The target is profilin from Dimargaritaceae.

Target sequence: MSWQAWADNVTSSGFKQGAIYGQQGGCWAASGGLDLKGNEHANLVAAFRDASGVRGQGLWVNGVKYIALQCDSECLMGRKGDTGVICIKTKQAILIGVYDASLQAGEANKRLTNIAASLSATGY

Starting nanobody, numbered sequentially along its chain: QVQLQESGGGLVQAGGSLRVSCAASGRIFSTYIIAWFRQAPGKEREFLAAMLIRDRTAYGDSVRGRFTISRDYAKNSVDLQLDGLRPEDTAVYYCAAVEPGGVFFLSDDYDYWGQGTQVTVSS

Predicted complex (target, then binder):
């Protein structure tokens, strides 16, 4: 199965948009039109090491500013109204899911966490 | 307690068609991703097709265009129509179920499995 199948698994799990990025850069695949703009990729990578920047400046994904919520070395969560974003890093990748009001934040986190764990089990 | 039950396997000549059905418990049918896999002797389980949330579908590369997955709400079943069958399609066909958030093409992510139904395609 391709990288596109992994991105499609995110959107098939209830997310509006999904993507798999390499930690060193590059979109490996995307579904639903997710595309990191400008410095967003670099800022996500930095935020996994130190979330102070995104807590001050917002978590930016696909040109959308989210208020940073829970952020740690493996998971970045943000909210904008009834929508939200979750970014989870693995050894080589960053999984990103954007959800709307049809999916509750806790359930969104559970689903993306499971997908990331399965990707990690394959060595990525 | 049985959560998934396959039926409809059998013997068919090459070029023929067969329909296999996966009856699911009401909770599994309504809330889980239900998929079909197959396993030929000496081979790993192969992903064939998944019925995803909101009736979205996905197919494995080897069966795209020949197999069709569908949902039957009256019978609480997820069916796989097997068209253009070839001798290499001979296998035990399994249905399986995982909650949304499972990786639909990875057999190891699935929590519930049927007992399988044999499909044999003669040359």
């Amino acid at each position: 199965m391709s990288w596109q199948a992994w991105a499609d698994n995110v959107t098939s799990s209830g997310f509006k948009q999904g993507a798999i990025y390499g930690q060193q850069g590059g979109c490996w695949a995307a579904s639903g039109g997710l595309d990191l703009k400008g410095n967003e990729h670099a800022n996500l990578v930095a935020a996994f090491r130190d979330a102070s920047g995104v807590r001050g400046q917002g978590l930016w994904v696909n040109g959308v500013k989210y208020i940073a919520l829970q952020c740690d070395s493996e998971c970045l969560m943000g909210r904008k109204g009834d929508t939200g974003v979750i970014c989870i890093k693995t050894k080589q990748a960053i999984l990103i899911g954007v959800y709307d009001a049809s999916l509750q934040a806790g359930e969104a986190n559970k689903r993306l966490t499971n997908i990331a764990a399965s990707l990690s089990a394959t060595g990525y | 307690q049985v959560q998934l039950q396959e039926s409809g396997g059998g013997l068919v000549q090459a070029g023929g068609s067969l329909r296999v059905s996966c009856a699911a418990s009401g909770r599994i049918f309504s809330t889980y991703i239900i998929a079909w896999f197959r396993q030929a002797p000496g081979k790993e389980r192969e992903f064939l097709a998944a019925m995803l949330i909101r009736d979205r579908t996905a197919y494995g590369d080897s069966v795209r265009g020949r197999f069709t997955i569908s949902r039957d709400y009256a019978k609480n079943s997820v069916d796989l129509q097997l068209d253009g069958l070839r001798p290499e399609d001979t296998a035990v066909y399994y249905c399986a179920a995982v909650e949304p958030g499972g990786v639909f093409f990875l057999s190891d992510d699935y929590d519930y499995w049927g007992q399988g139904t044999q499909v044999t395609v003669s040359s």

All structures and outcomes here are model predictions, not experimental results.

The starting design is the first template. Its CDR3 residue F105 packs against target M1, A5 and W6. Is the F105Y candidate going to bind worse?

Prediction: Yes, far worse, and no reliable pose emerges. The added hydroxyl may be hard to accommodate on this largely nonpolar patch.

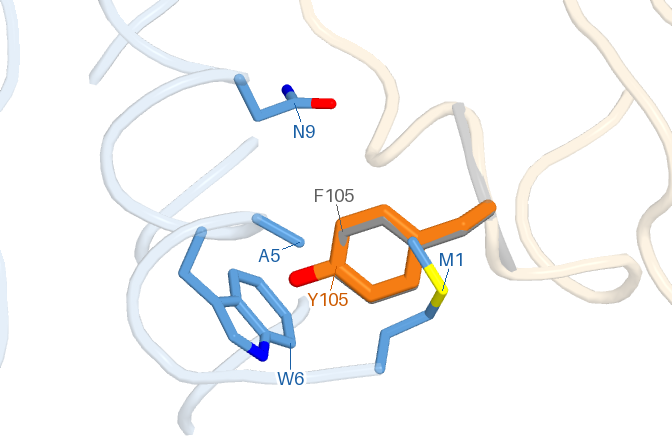
F105Y laid onto the template's pose near target M1, A5, W6 and N9, with the old side chain gray, the new one orange and target residues blue. In every panel, a dashed line is a polar contact in that particular model; a bond that most other predictions lack is treated as absent in the text.

Binder E99, in CDR3, forms a salt bridge with target K110. What happens to binding with E99D?

Prediction: Binding decreases. The bridge disappears, D99 lies near the like-charged target E107, and CDR3 loses contacts with target W6 and S118. Aspartate keeps the charge but is probably too short to deliver it to the lysine.

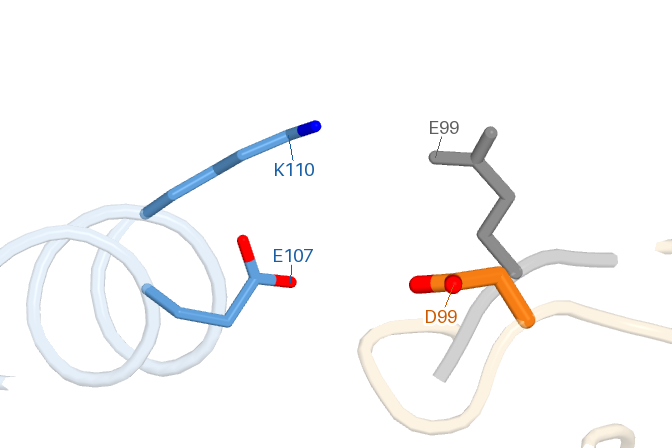
E99D with target E107 and K110.

How does F105I, which replaces the binder ring resting on target M1, A5 and W6, stack up against the template?

Prediction: Far behind it, without a dependable pose. Isoleucine is nonpolar too, so the patch seems to need shape as well as hydrophobicity.

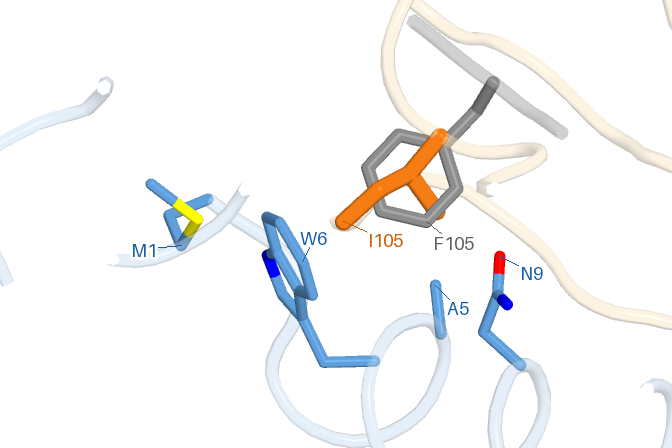
F105I with target M1, A5, W6 and N9.

Binder F104, in CDR3, packs against target N9 and hydrogen-bonds to it through the backbone. Will F104L bind worse?

Prediction: Yes, much worse; the model cannot place the binder with confidence. Leucine offers the same backbone groups, which suggests that the ring matters, for packing or for shaping the loop.

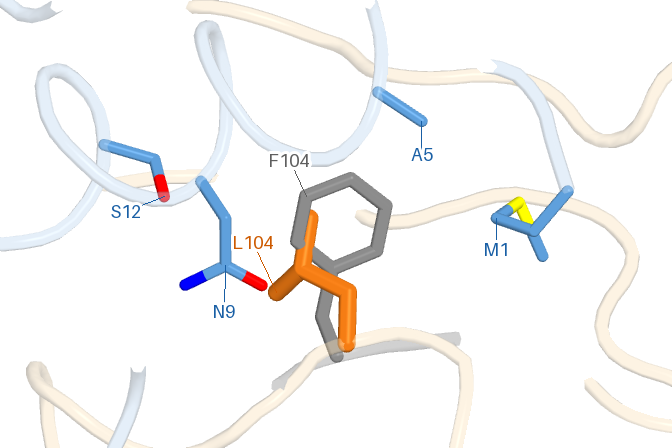
F104L with target M1, A5, N9 and S12.

Binder D109, in CDR3, hydrogen-bonds to S118 on a target helix. What does D109Q do to binding?

Prediction: Binding increases, and this candidate becomes the template. Q109 bonds to both N114 and S118 of the target, and binder P100 gains packing on target S13, although V103 and L106 each give up a contact. A longer, neutral amide that both donates and accepts hydrogen bonds plausibly suits these polar residues.

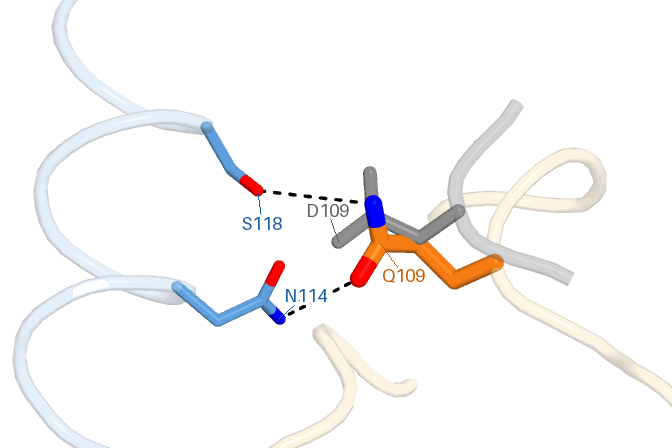
D109Q with target N114 and S118.

Binder Q109 now bonds to target N114 and S118. Where does Q109E stand against the template?

Prediction: Behind it, so glutamine stays. E109 makes both bonds, but binder P100 loses its packing on target S13, and binder R54 sits near the like-charged target K16. With both acids trailing glutamine, neutrality appears to matter more than reach alone.

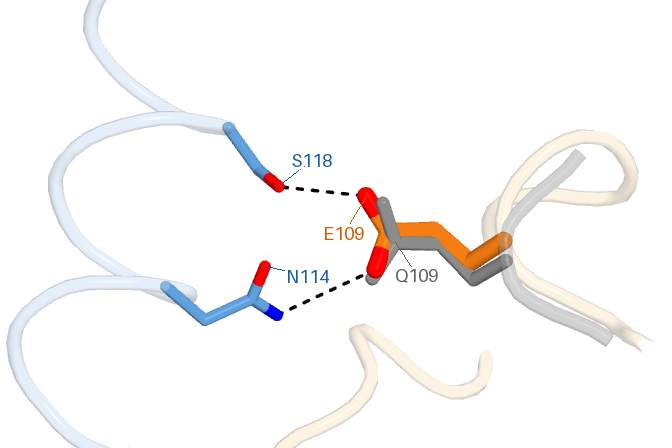
Q109E with target N114 and S118.

Binder I33, in CDR1, only grazes target S12. Is I33L going to bind worse?

Prediction: No, about equally, and the template is unchanged. Leucine makes the same faint contact, so exchanging these similar side chains probably alters little.

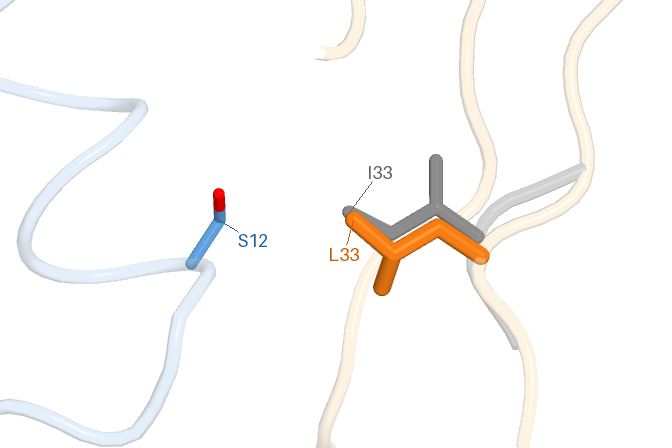
I33L with target S12.

Binder L52, in CDR2, packs against S12 on the target's first helix. Suppose L52K is introduced: how does binding respond?

Prediction: Binding drops sharply, and no pose is trustworthy. A long, charged side chain may find neither room nor enough water so close to the helix.

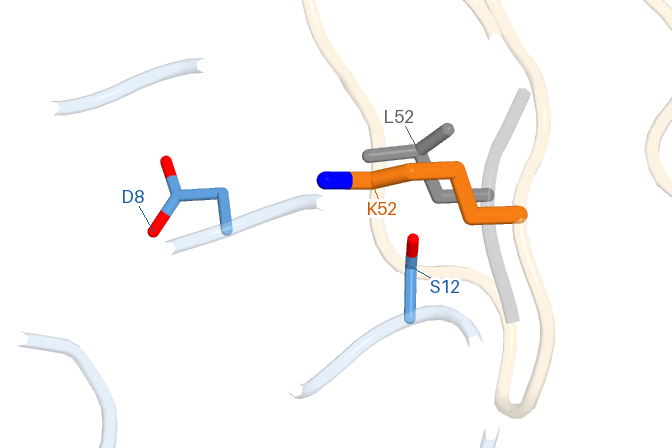
L52K with target D8 and S12.

Binder G102, in CDR3, makes a backbone hydrogen bond to target N9. How does G102S compare with the template?

Prediction: Far behind it. That bond survives, but binder P100 loses its packing on target S13, and Q109 its bond to target N114. Glycine may permit a loop shape that residues with side chains adopt less easily.

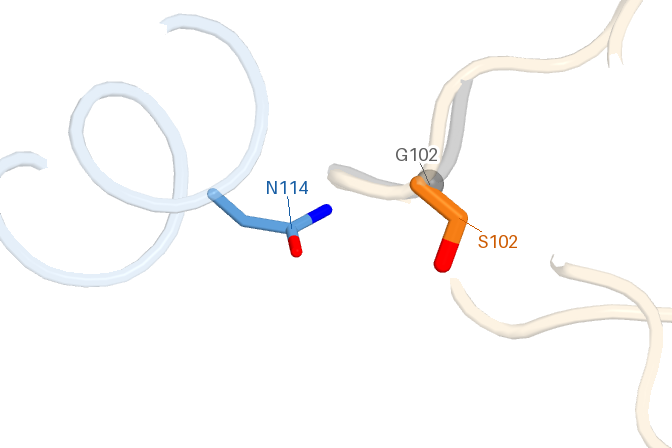
G102S with target N114.

F105L puts leucine in place of the binder ring on target M1, A5 and W6. Will it bind worse?

Prediction: Yes, far worse. L105 touches M1 and A5 but misses W6, and binder framework residue F47 loses M1. New packing by binder V103 and F104 apparently cannot make up for the broad ring.

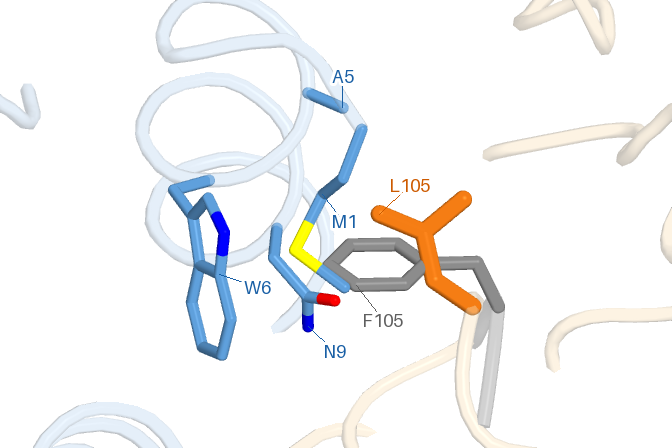
F105L with target M1, A5, W6 and N9.

What happens to binding when G102R replaces the binder glycine whose backbone bonds to target N9?

Prediction: Binding decreases. The backbone bond persists, the same P100 and Q109 contacts vanish as with serine, and binder R54 comes near target K16. This again points to a need for glycine, though the contacts do not explain why bulky arginine costs less than serine.

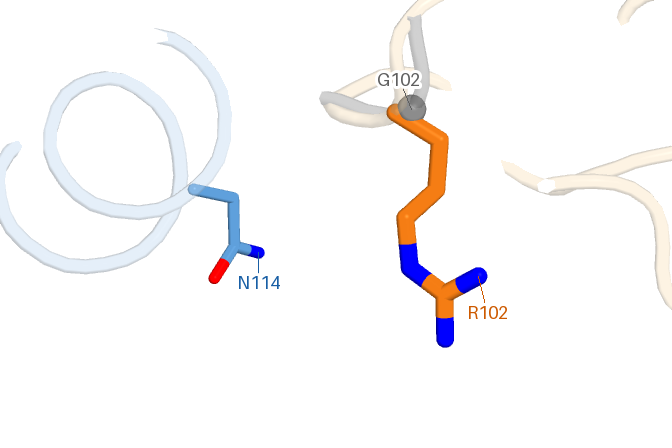
G102R with target N114.

Binder G101, in CDR3, bonds through its backbone to target S13 and N114, which lie on different helices. How does G101A stack up?

Prediction: Far behind the template. A101 keeps the N114 bond and packs on target R111 but loses S13, while binder P100 trades its packing on S13 for a backbone bond. Even a methyl group seems to disturb the loop's fit between the helices.

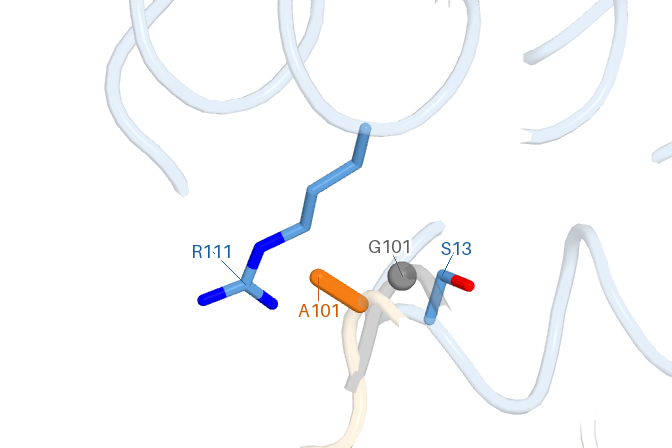
G101A with target S13 and R111.

Binder F105 still rests on target M1, A5 and W6 in the template carrying D109Q. Does F105Y bind worse in this setting?

Prediction: Yes, far worse, again with no reliable pose. The mutation at 109 evidently does not make the hydroxyl any more acceptable.

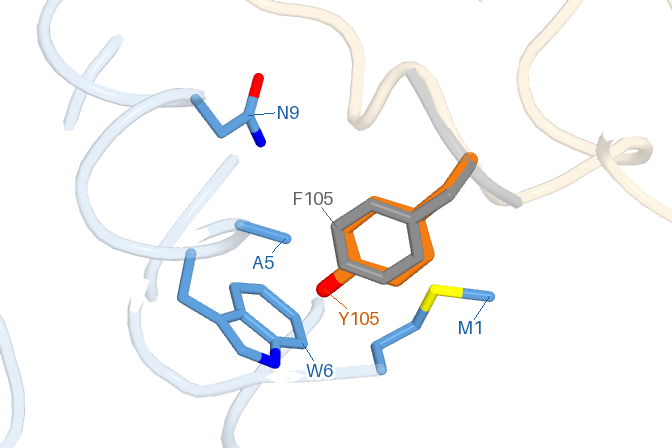
F105Y with target M1, A5, W6 and N9.

Suppose F105V puts a small, branched side chain where the binder ring meets target M1, A5 and W6. What becomes of binding?

Prediction: Binding falls steeply. The pose shifts, and V105 touches target A5, W6 and N9. Neighboring CDR3 residues gain contacts, but binder F47 loses target M1, and L52 and I53 lose target S12. Valine is probably too small to hold the original arrangement.

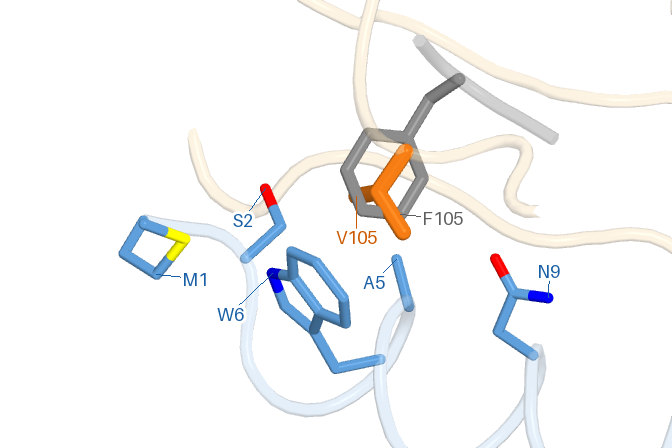
F105V with target M1, S2, A5, W6 and N9.

In the template, binder R56 of CDR2 forms a salt bridge with target D8 and a hydrogen bond with T11. Where does R56P stand?

Prediction: Roughly level, and the template keeps arginine. P56 makes no lasting target contact, and binder I53 loses its packing on target S12. The arginine's bonds may add little net strength, as is common for polar contacts that compete with water.

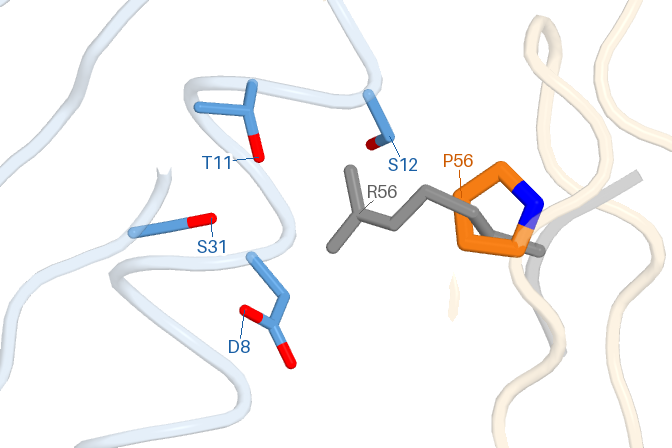
R56P with target D8, T11, S12 and S31.

Is G101Q, which replaces the binder glycine bonded to target S13 and N114, going to bind worse?

Prediction: Yes, much worse, with no convincing pose. Taken with alanine, this suggests there is little room for a side chain here, polar or not.

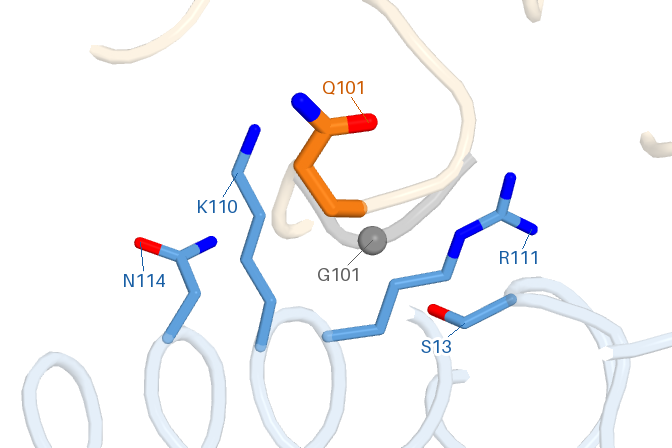
G101Q with target S13, K110, R111 and N114.

Binder P100, in CDR3, packs against target S13. What does P100R do to binding?

Prediction: Binding decreases greatly. R100 lands near target R111, pairing two positive charges. Repulsion is a likely cause, and losing proline's rigidity may contribute.

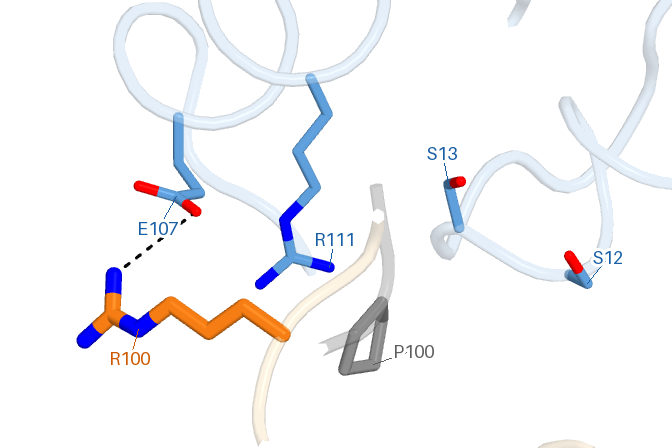
P100R with target S12, S13, E107 and R111.

L52G removes the binder's CDR2 side chain that packs on target S12. How does this candidate stack up against the template?

Prediction: Far ahead of it, and it becomes the template. G52 scarcely meets S12, but binder I33 now packs on that residue, while I53 forms a backbone-to-backbone hydrogen bond with it and packs on target S13. Binder G101 and Q109 both lose their bonds to target N114. Removing bulk probably lets CDR2 settle closer to the helix, which also fits the poor showing of lysine.

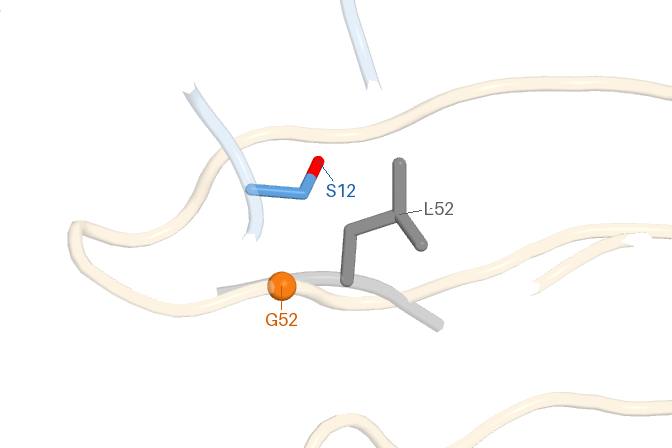
L52G with target S12.

The best design overall carries L52G + D109Q. It has a confidently modelled interface and is predicted to bind far better than the starting nanobody.

Final sequence: QVQLQESGGGLVQAGGSLRVSCAASGRIFSTYIIAWFRQAPGKEREFLAAMGIRDRTAYGDSVRGRFTISRDYAKNSVDLQLDGLRPEDTAVYYCAAVEPGGVFFLSDQYDYWGQGTQVTVSS

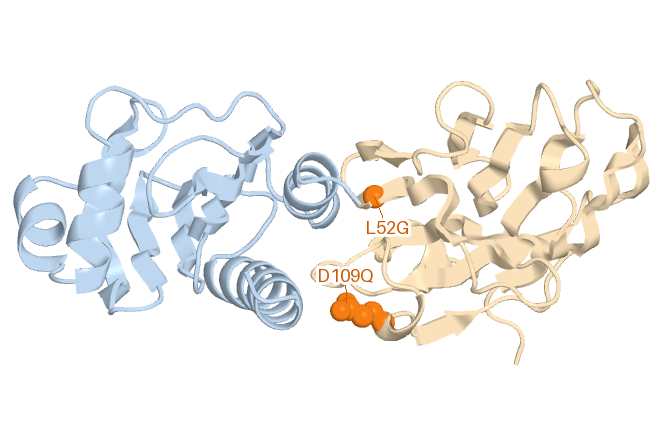
The final complex, with the target pale blue, the binder pale orange and the positions changed from the start shown as orange spheres.

The predictions favor a binder that fits closely along the target's first helix, with CDR3 carrying much of the interface. They call for phenylalanine at binder 105, against target M1, A5 and W6, and at 104, against target D8, N9 and S12. Glycines at binder 101 and 102 supply backbone bonds to target S13 and N9, and proline at 100 packs on target S13 and R111. Binder 109 does best as a neutral amide facing target S118, and 99 prefers glutamate to the shorter aspartate.

In CDR2, the predictions favor glycine at binder 52, with I53 lying against target S12, S13 and G14. Binder R54 also forms a salt bridge with target D100 in the final model, though no mutation tests its value. Positions 33 and 56 tolerate the one replacement tried at each. The changes to avoid are aliphatic substitutes for either phenylalanine, a hydroxyl on the ring at 105, side chains at 101 or 102, lysine at 52, an acid at 109, and a positive charge at 100 beside target R111.